# A helical minibinder on the strands of a Campylobacterota porin

The starting design is a minibinder of 63 residues in three helices. It lays its first two helices against a largely hydrophobic stretch of strands and loops on its target, a porin family protein from Campylobacterota. All structures here are computed, and every statement about binding is a prediction drawn from a modelled interface, not a measurement.

Target sequence: MYWKKILLSSLLVTGFLQAETGIGLDINNEDVELIGEVNFNSLADYSSGTTYVISGTYLYSGANDNDNGEHLFTLGFSGQNDLPGVEGLSVALGAKGVFADSFAALPLFVRANYALPLIDTIPTTSFFANFAYAPSVLTFSDGEDYSEFRIGADMEVISNTHVFVGYRNIDTDYTYGDYNFNDSFYGGLKLSF

Starting binder sequence: SDPFELFEEIVEAIYEAAEDADDDELDELIEVLELFIEVASYVDPGLADRLREVLREIERRRQ

In silico complex, binder last:
Amino acid sequence: MYWKKILLSSLLVTGFLQAETGIGLDINNEDVELIGEVNFNSLADYSSGTTYVISGTYLYSGANDNDNGEHLFTLGFSGQNDLPGVEGLSVALGAKGVFADSFAALPLFVRANYALPLIDTIPTTSFFANFAYAPSVLTFSDGEDYSEFRIGADMEVISNTHVFVGYRNIDTDYTYGDYNFNDSFYGGLKLSF
Amino acid sequence: SDPFELFEEIVEAIYEAAEDADDDELDELIEVLELFIEVASYVDPGLADRLREVLREIERRRQ
Repeated sequence: MYWKKILLSSLLVTGFLQAETGIGLDINNEDVELIGEVNFNSLADYSSGTTYVISGTYLYSGANDNDNGEHLFTLGFSGQNDLPGVEGLSVALGAKGVFADSFAALPLFVRANYALPLIDTIPTTSFFANFAYAPSVLTFSDGEDYSEFRIGADMEVISNTHVFVGYRNIDTDYTYGDYNFNDSFYGGLKLSF
Repeated sequence: SDPFELFEEIVEAIYEAAEDADDDELDELIEVLELFIEVASYVDPGLADRLREVLREIERRRQ
């Protein structure tokens, strides 16, 4: 009884504070990624203990085996909550459509975000980890499966402005052979509204 | 629209993809769903319950 009420209370409070509508960009020496997020609860005037987020990304990957860069689009939907009993930890669960050359997939994904609690002398700092996977049944066109892993750190350097660094490994495996779409470190900026 | 409409469209896409899947593909899908159900049970019990319903429907259709 008590843990469910504690969980629900924590989710309601944190839901307002953790998911923000915003745009972002990350780069390295060969790649560019554009990021968009929309807090669905605010957009649709919807009240819930869970924060629902619509997200989209576009990744141009220049560090692949061909002479031309490759493109990957995503559009996802997730619900985000704080995990009770672990201060600063939030978890999001969702699904996203992933589209690349002769490849489409509907991976399920999880994201964990951990905000450091005792930082009076530095900006708010968080660590993040993302994992997405689509088995063959959820992979289409010439695709066989999809996997994605990200890990990194984020710092709110001023109000509504984050800088971040991370590592990503993205595989768009095809029926005719495995393919590493991107395996790189990156850094970027997010603005929230 | 509300978040249930978006979620239910995703669920329908999963069911449609599963219609043509063989037993090995369905076993893999079930394993993935069980992992996500486990995570969901700690974060959003209502979502976990809905995903269990999806898993049961996939198992019903495989027969």

On the binder's first helix, Pro3, Leu6 and Ile10 gather around target Phe77 and its neighbours, while Ala17 meets a target loop at Val137 and Phe140. On the second helix, Leu29 and Val32 lie against that same loop, Glu28 hydrogen-bonds to target Tyr133, and Phe36 and Val39 cover target Leu93. Binder Val43 and Asp44 add hydrogen bonds to target Asn81 and Thr50, respectively. All mutations are made in the binder, each on the best design so far, called the incumbent.

## 1. Tyrosine in place of Leu29

Leu29, on the second helix, rests against target Val137 and Leu138. Tyrosine in its place gives a far worse predicted binder. The mutant cannot be placed reliably on the target, so its contacts are unknown. A large ring with a polar tip may fit poorly against these aliphatic side chains. The starting design remains the incumbent.

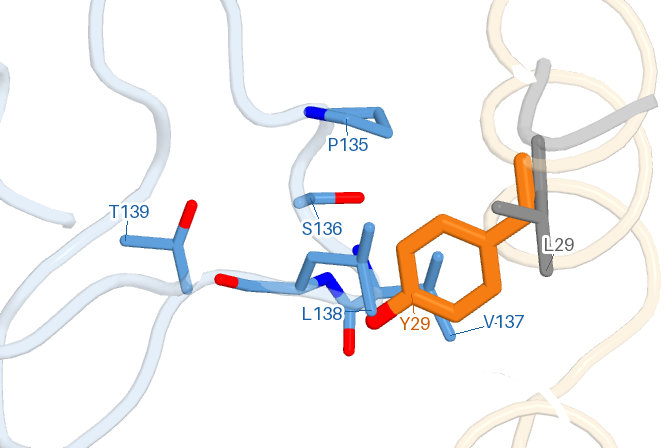
Tyrosine (orange) in place of Leu29 (gray), laid onto the earlier pose, with target Pro135 through Thr139 in blue. These views use one predicted model apiece and draw its polar contacts as dashes; some don't hold up in repeat predictions, and the text doesn't count them.

## 2. Isoleucine in place of Leu6

Leu6, on the first helix, lies against target Phe40 and Phe77. The change to isoleucine seems to help predicted binding, and the mutant becomes the incumbent. Ile6 keeps both partners, while binder Phe7 gains target Tyr52 and Phe77, and binder Glu28 gains a hydrogen bond to target Ser136. Branching nearer the backbone may let the helix settle more snugly on the aromatic patch.

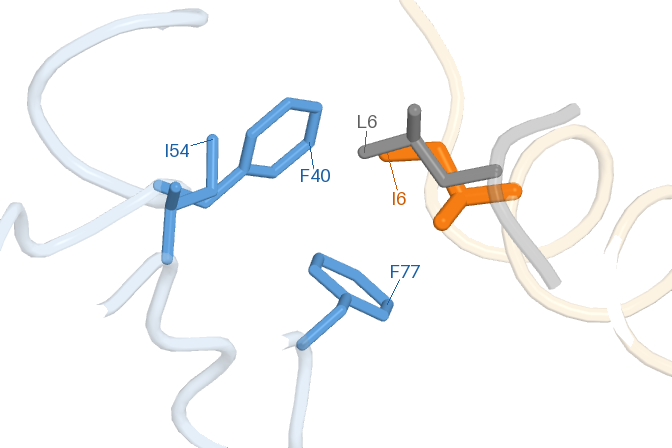
Isoleucine in place of Leu6, with target Phe40, Ile54 and Phe77.

## 3. Tyrosine in place of Ala17, asparagine in place of Phe36

Ala17 meets target Val137 and Phe140, and Phe36 covers target Leu93, Leu108 and Phe109. With the incumbent as the baseline, the pair sharply lowers predicted affinity and is dropped. Tyr17 trades target Val137 for Leu138, which binder Leu29 loses, and Asn36 no longer reaches target Phe109. Crowding at the loop or an amide on a hydrophobic surface could each be responsible.

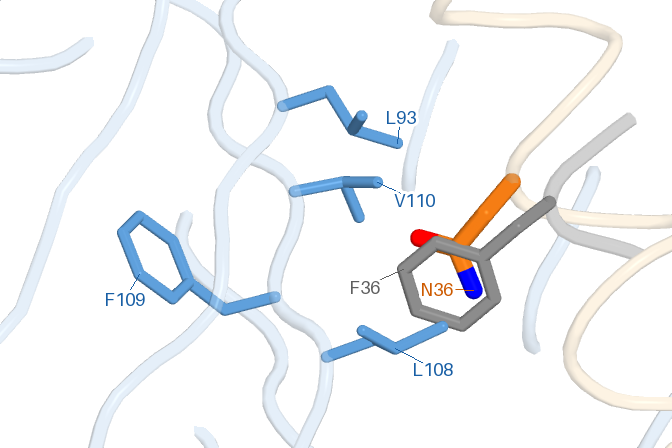
Asparagine in place of Phe36, with target Leu93, Leu108, Phe109 and Val110.

## 4. Threonine in place of Leu33

Leu33, on the second helix, only grazes target Leu108. Threonine here is flagged as far looser than the incumbent in predicted binding and is not kept. Thr33 has no lasting target contact, and binder Ala17 loses target Phe140, although binder Val39 and Tyr42 gain contacts. Threonine is smaller, more polar and less suited to a helix, so it may weaken the structure behind the interface.

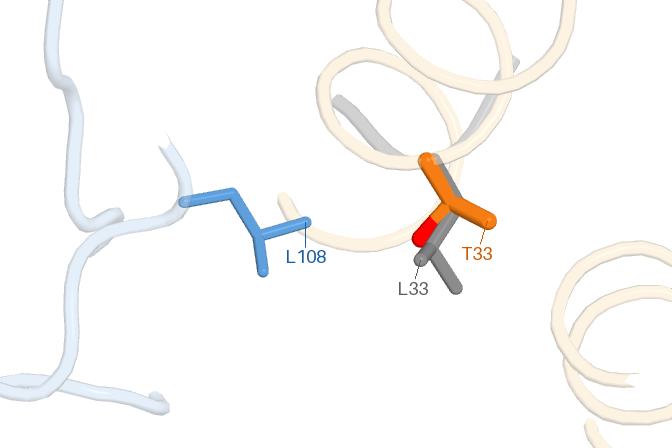
Threonine in place of Leu33, with target Leu108.

## 5. Valine in place of Asp2

Asp2, just ahead of the first helix, brushes target Phe40. With valine here, the binder is predicted to bind less strongly, and the incumbent stands. Val2 does pack against target Phe40, and binder Ser1 reaches target Tyr46. However, binder Pro3 and Phe7 both lose target Phe77, and Phe7 also loses target Tyr52. The new contacts appear to displace more useful ones.

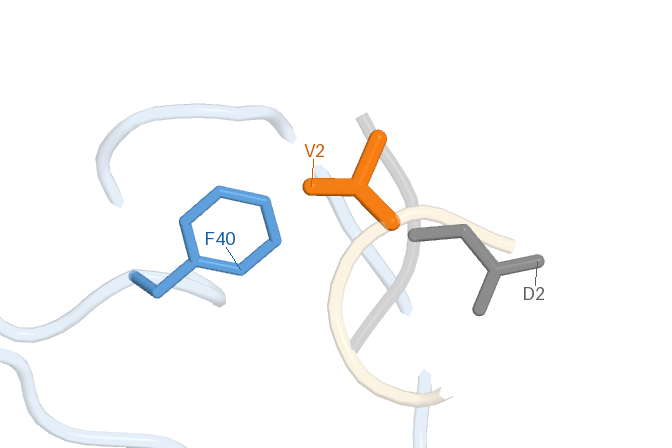
Valine in place of Asp2, with target Phe40.

## 6. Phenylalanine in place of Ile6, glycine in place of Ala40

Ile6 sits against target Phe40 and Phe77, while the binder's Ala40 lightly touches target Leu93. The two mutations make a worse predicted binder and are discarded. Phe6 exchanges target Phe77 for Ile54, binder Phe7 loses target Tyr52, and the hydrogen bond to target Ser136 disappears. The larger ring may shift the binder, or glycine may loosen the second helix; this mutant cannot separate the two.

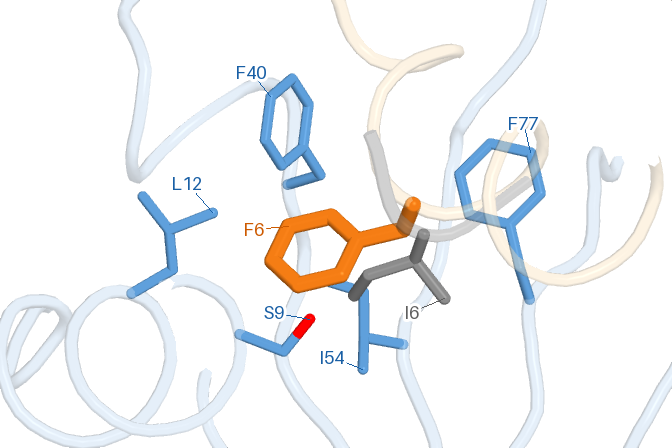
Phenylalanine in place of Ile6, the old binder laid onto the new pose, with target Ser9, Leu12, Phe40, Ile54 and Phe77.

## 7. Tryptophan in place of Phe4, methionine in place of Ile14

On the first helix, Phe4 has no stable target partner and Ile14 skims target Leu138. The double change seems to hurt predicted binding, though this is uncertain, and it is not carried forward. Trp4 finds no steady partner either, and Met14 only grazes target Leu106 and Leu138. Binder Phe7 loses target Tyr52 and Phe77, a possible cost that cannot be assigned to either mutation.

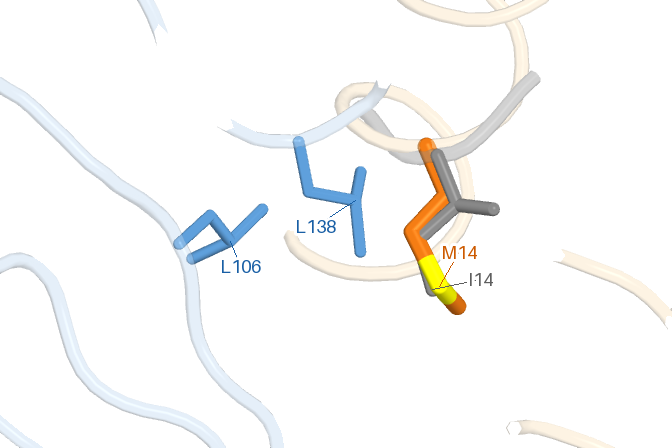
Methionine in place of Ile14, with target Leu106 and Leu138.

## 8. Methionine in place of Arg61

Arg61 lies near the end of the third helix, clear of the target. Relative to the incumbent, methionine raises predicted affinity, and it is carried forward with Ile6. Met61 also stays clear of the target, and the contacts do not explain the gain.

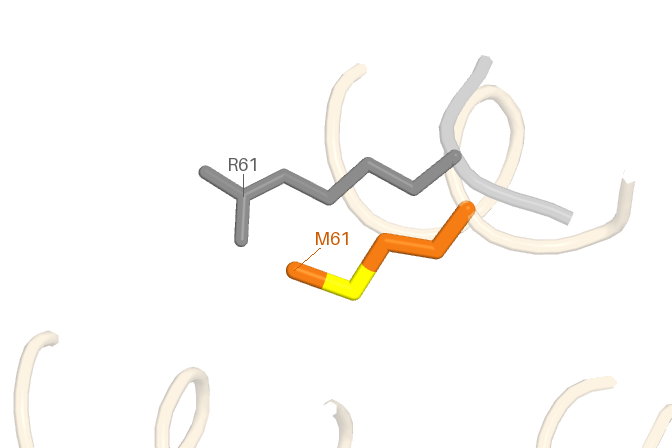
Methionine in place of Arg61, with no target residue near enough to draw.

## 9. Glutamine in place of Leu29

Leu29 still rests against target Val137 and Leu138. Glutamine is flagged as looser than the incumbent in predicted binding, so leucine stays. Gln29 reaches the same residues, which suggests that chemistry matters here as well as fit. An amide gives up water to lie against aliphatic side chains that offer no hydrogen bond in return.

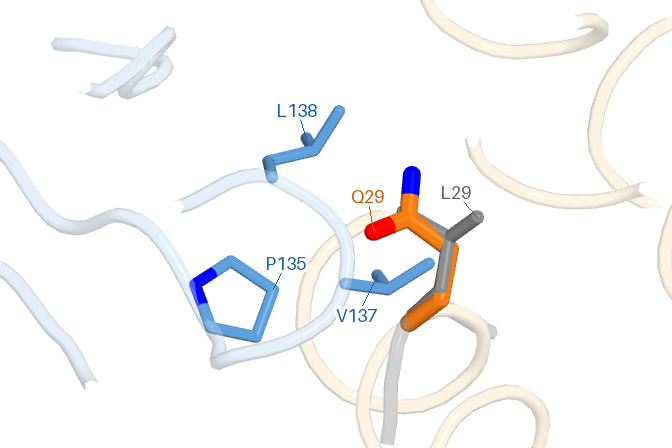
Glutamine in place of Leu29, with target Pro135, Val137 and Leu138.

## 10. Lysine in place of Glu25, histidine in place of Phe36

Glu25 brushes target Ser136 and Val137, while Phe36 now spans target Leu93, Leu108, Phe109, Val110 and Phe131. With both mutations, the binder is predicted to bind more strongly and becomes the incumbent. Lys25 remains at the fringe. His36 keeps only target Leu93 and Leu108, but binder Val32 gains target Leu108 and binder Ala40 gains target Leu93.

A smaller ring may let the second helix lie closer while preserving a flat packing face that asparagine largely lacks. Lysine might instead ease repulsion within this acidic binder. Neither mutation is tested alone, so the gain belongs to the pair.

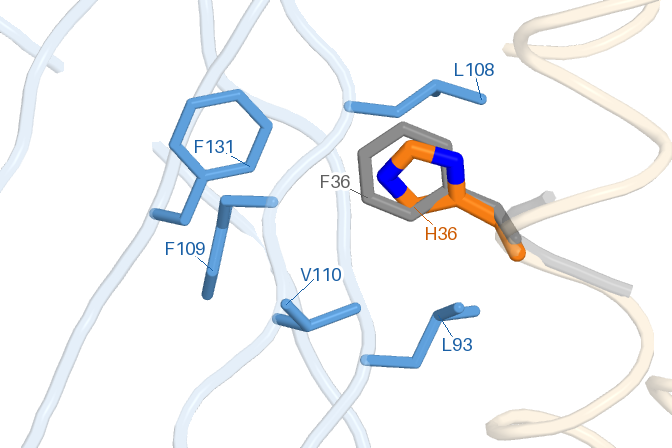
Histidine in place of Phe36, with target Leu93, Leu108, Phe109, Val110 and Phe131.

## 11. Alanine in place of Val39

Val39, on the second helix, contacts target Leu93 and Val110. Alanine brings essentially no change in predicted binding, and valine stays. Ala39 only skims those residues and target Val91, so close packing at this position appears dispensable.

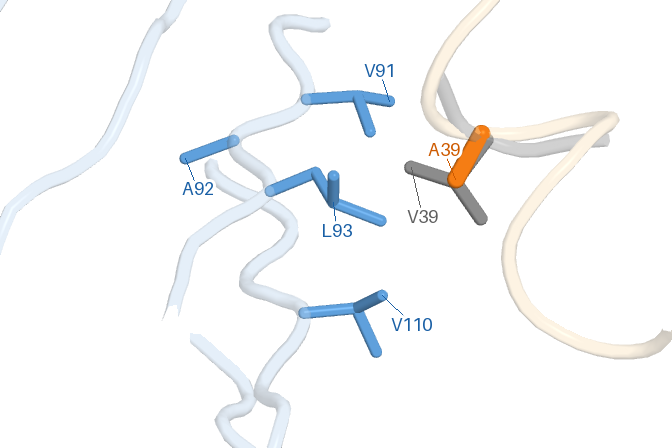
Alanine in place of Val39, with target Val91, Ala92, Leu93 and Val110.

## 12. Isoleucine in place of Phe4

In the incumbent, Phe4 just reaches target Tyr52. The change to isoleucine seems to hurt predicted binding and is dropped. Ile4 has no persistent target contact. Losing a glancing aromatic encounter may contribute, but so small a difference is a weak explanation.

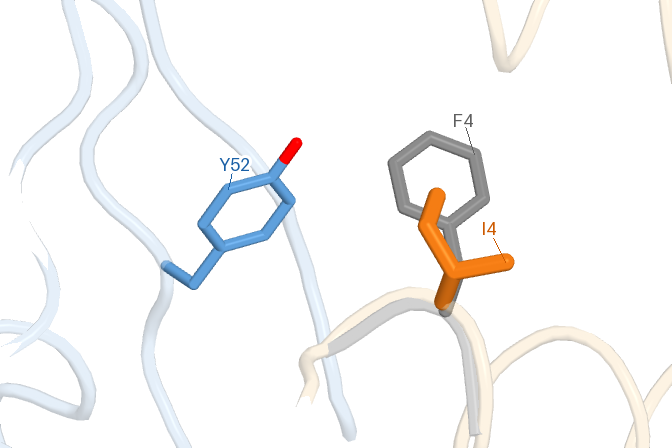
Isoleucine in place of Phe4, with target Tyr52.

## 13. Aspartate in place of Pro3

Pro3 begins the first helix, nestled among target Phe40, Tyr46, Tyr52 and Phe77. Compared with the incumbent, aspartate lowers predicted affinity, so proline stays. Asp3 holds none of these contacts. Binder Phe4 takes over target Phe40, Tyr46 and Tyr52, while binder Phe7 loses target Tyr52, Phe77 and Ser78. The aromatic cluster probably accepts proline's nonpolar ring more readily than a charge.

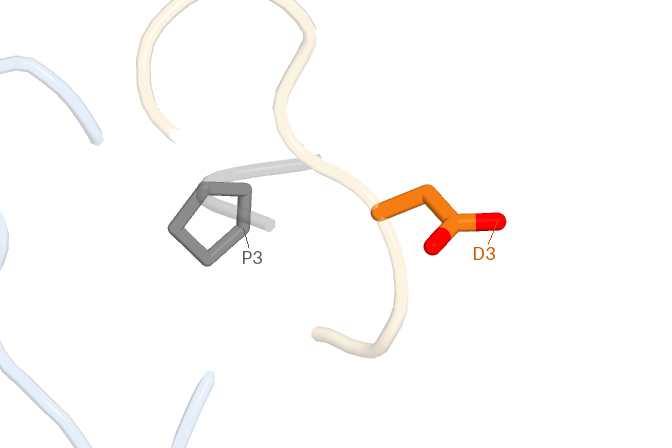
Aspartate in place of Pro3, the old binder laid onto the new pose, with no target residue near enough to draw.

## 14. Isoleucine in place of both Leu33 and Val39

Leu33 grazes target Leu108, and Val39 lies against target Leu93 and Val110. This mutant is flagged as probably indistinguishable from the incumbent in predicted binding and is not adopted. Ile33 keeps the light contact and Ile39 adds target Val91, but binder Val32 loses target Leu108 and binder Leu47 loses target Leu93. Gains and losses from these conservative mutations may cancel.

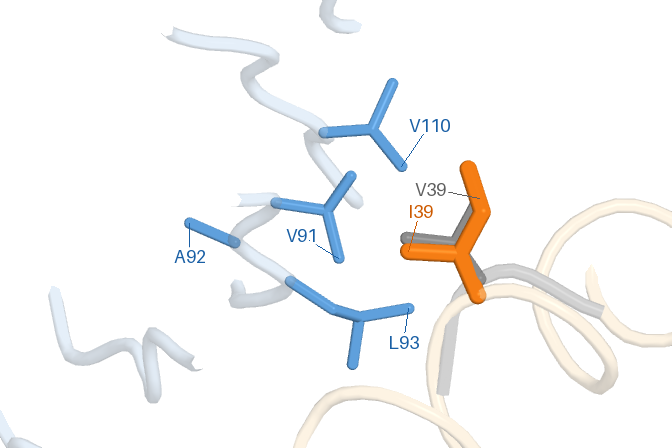
Isoleucine in place of Val39, with target Val91, Ala92, Leu93 and Val110.

## 15. Leucine in place of Val39

Val39 again starts against target Leu93 and Val110. With leucine here, the binder is expected to bind less strongly, and the incumbent stands. Leu39 keeps both partners and binder Ala21 gains target Val137, but binder His36 and Ala40 lose target Leu93, and binder Phe7 loses target Ser78. Since alanine and isoleucine appear tolerated, leucine's more distant branch may prop the helix away from the strands.

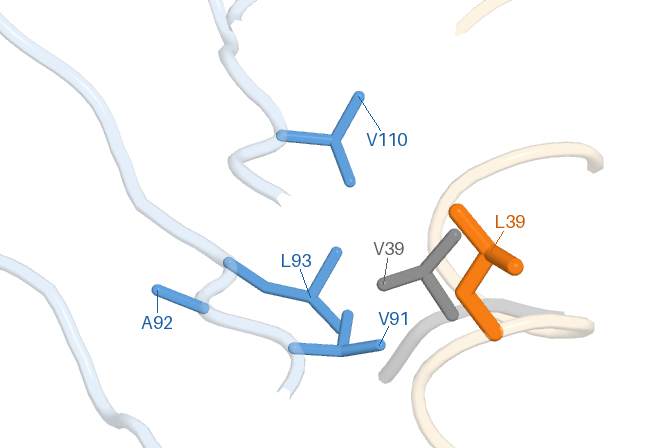
Leucine in place of Val39, with target Val91, Ala92, Leu93 and Val110.

## 16. Serine in place of Asp2

Asp2 now lightly touches target Phe40 and Tyr46. Serine makes no appreciable change in predicted binding, and aspartate stays. Ser2 has the same faint contacts, so the charge seems unnecessary. Both residues are good at capping the start of a helix, which may explain why they fare better than valine.

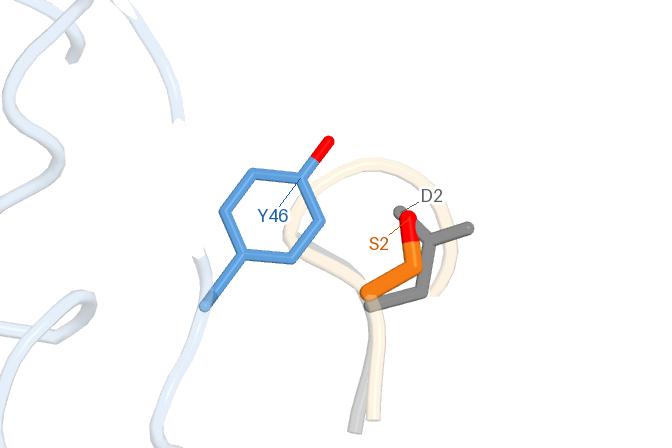
Serine in place of Asp2, with target Tyr46.

## 17. Histidine in place of Leu29

Leu29 continues to cover target Val137 and Leu138. The change to histidine seems to hurt predicted binding severely and is rejected. Modelling yields no trustworthy placement from which to read contacts. Taken with tyrosine and glutamine, the result suggests that this site disfavors polarity, especially in a rigid ring.

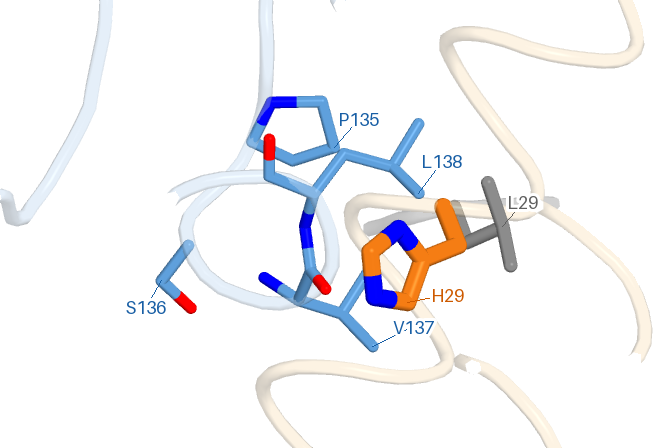
Histidine in place of Leu29, laid onto the earlier pose, with target Pro135 through Leu138.

## 18. Proline in place of Ala18

Ala18, in the first helix, has only a glancing contact with target Val137. With the incumbent as the baseline, proline greatly lowers predicted affinity and is not kept. No dependable bound arrangement emerges. Proline lacks the backbone amide hydrogen needed beyond a helix's first turn, so it probably distorts the segment facing the target loop.

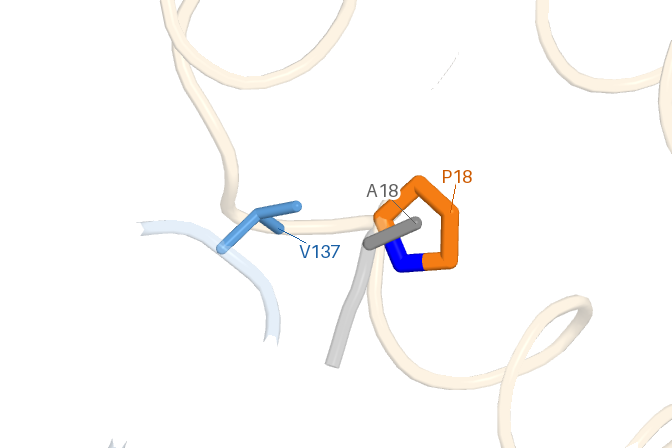
Proline in place of Ala18, laid onto the earlier pose, with target Val137.

## The resulting design

The best design is mutant 10, predicted to bind far better than the start. It carries isoleucine in place of Leu6, lysine in place of Glu25, histidine in place of Phe36 and methionine in place of Arg61, and its interface is modelled with confidence.

Final binder sequence: SDPFEIFEEIVEAIYEAAEDADDDKLDELIEVLELHIEVASYVDPGLADRLREVLREIERMRQ

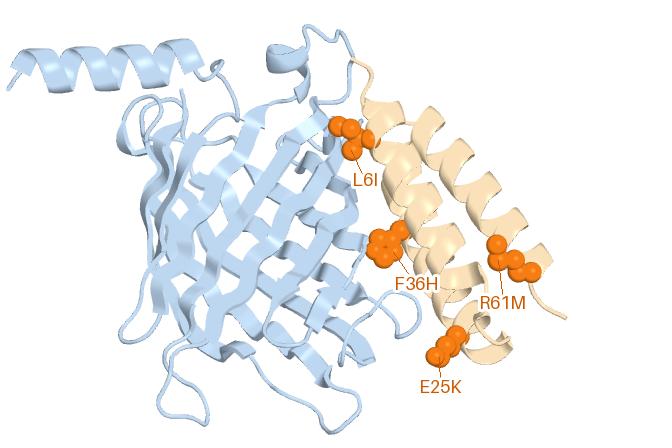
The whole final complex, with the target pale blue, the binder pale orange and the side chains that differ from the start as orange spheres.

## What this target wants from a binder

The predictions favor closely fitted, mostly nonpolar side chains on three patches. The target's aromatic cluster of Phe40, Tyr46, Tyr52 and Phe77 takes binder Pro3, Ile6 and Phe7, with isoleucine preferred to leucine at position 6. The target loop around Val137 and Leu138 takes binder Ala17 and Leu29, and this leucine outperforms every replacement tried. The strands around target Leu93 and Leu108 take binder Val32, His36, Val39 and Ala40. Histidine is favored there in company with binder Lys25, and position 39 also tolerates alanine or, alongside Ile33, isoleucine. Binder Glu28, Val43 and Asp44 supply flanking hydrogen bonds.

At the binder's margins, the predictions favor a small polar residue at position 2, phenylalanine at 4, a sizeable aliphatic residue at 33 and, for reasons unexplained, methionine at 61. They argue against aspartate at 3, polar or aromatic side chains at 29, threonine at 33, leucine at 39 and proline at 18. A new contact is best judged together with whatever its neighbours lose.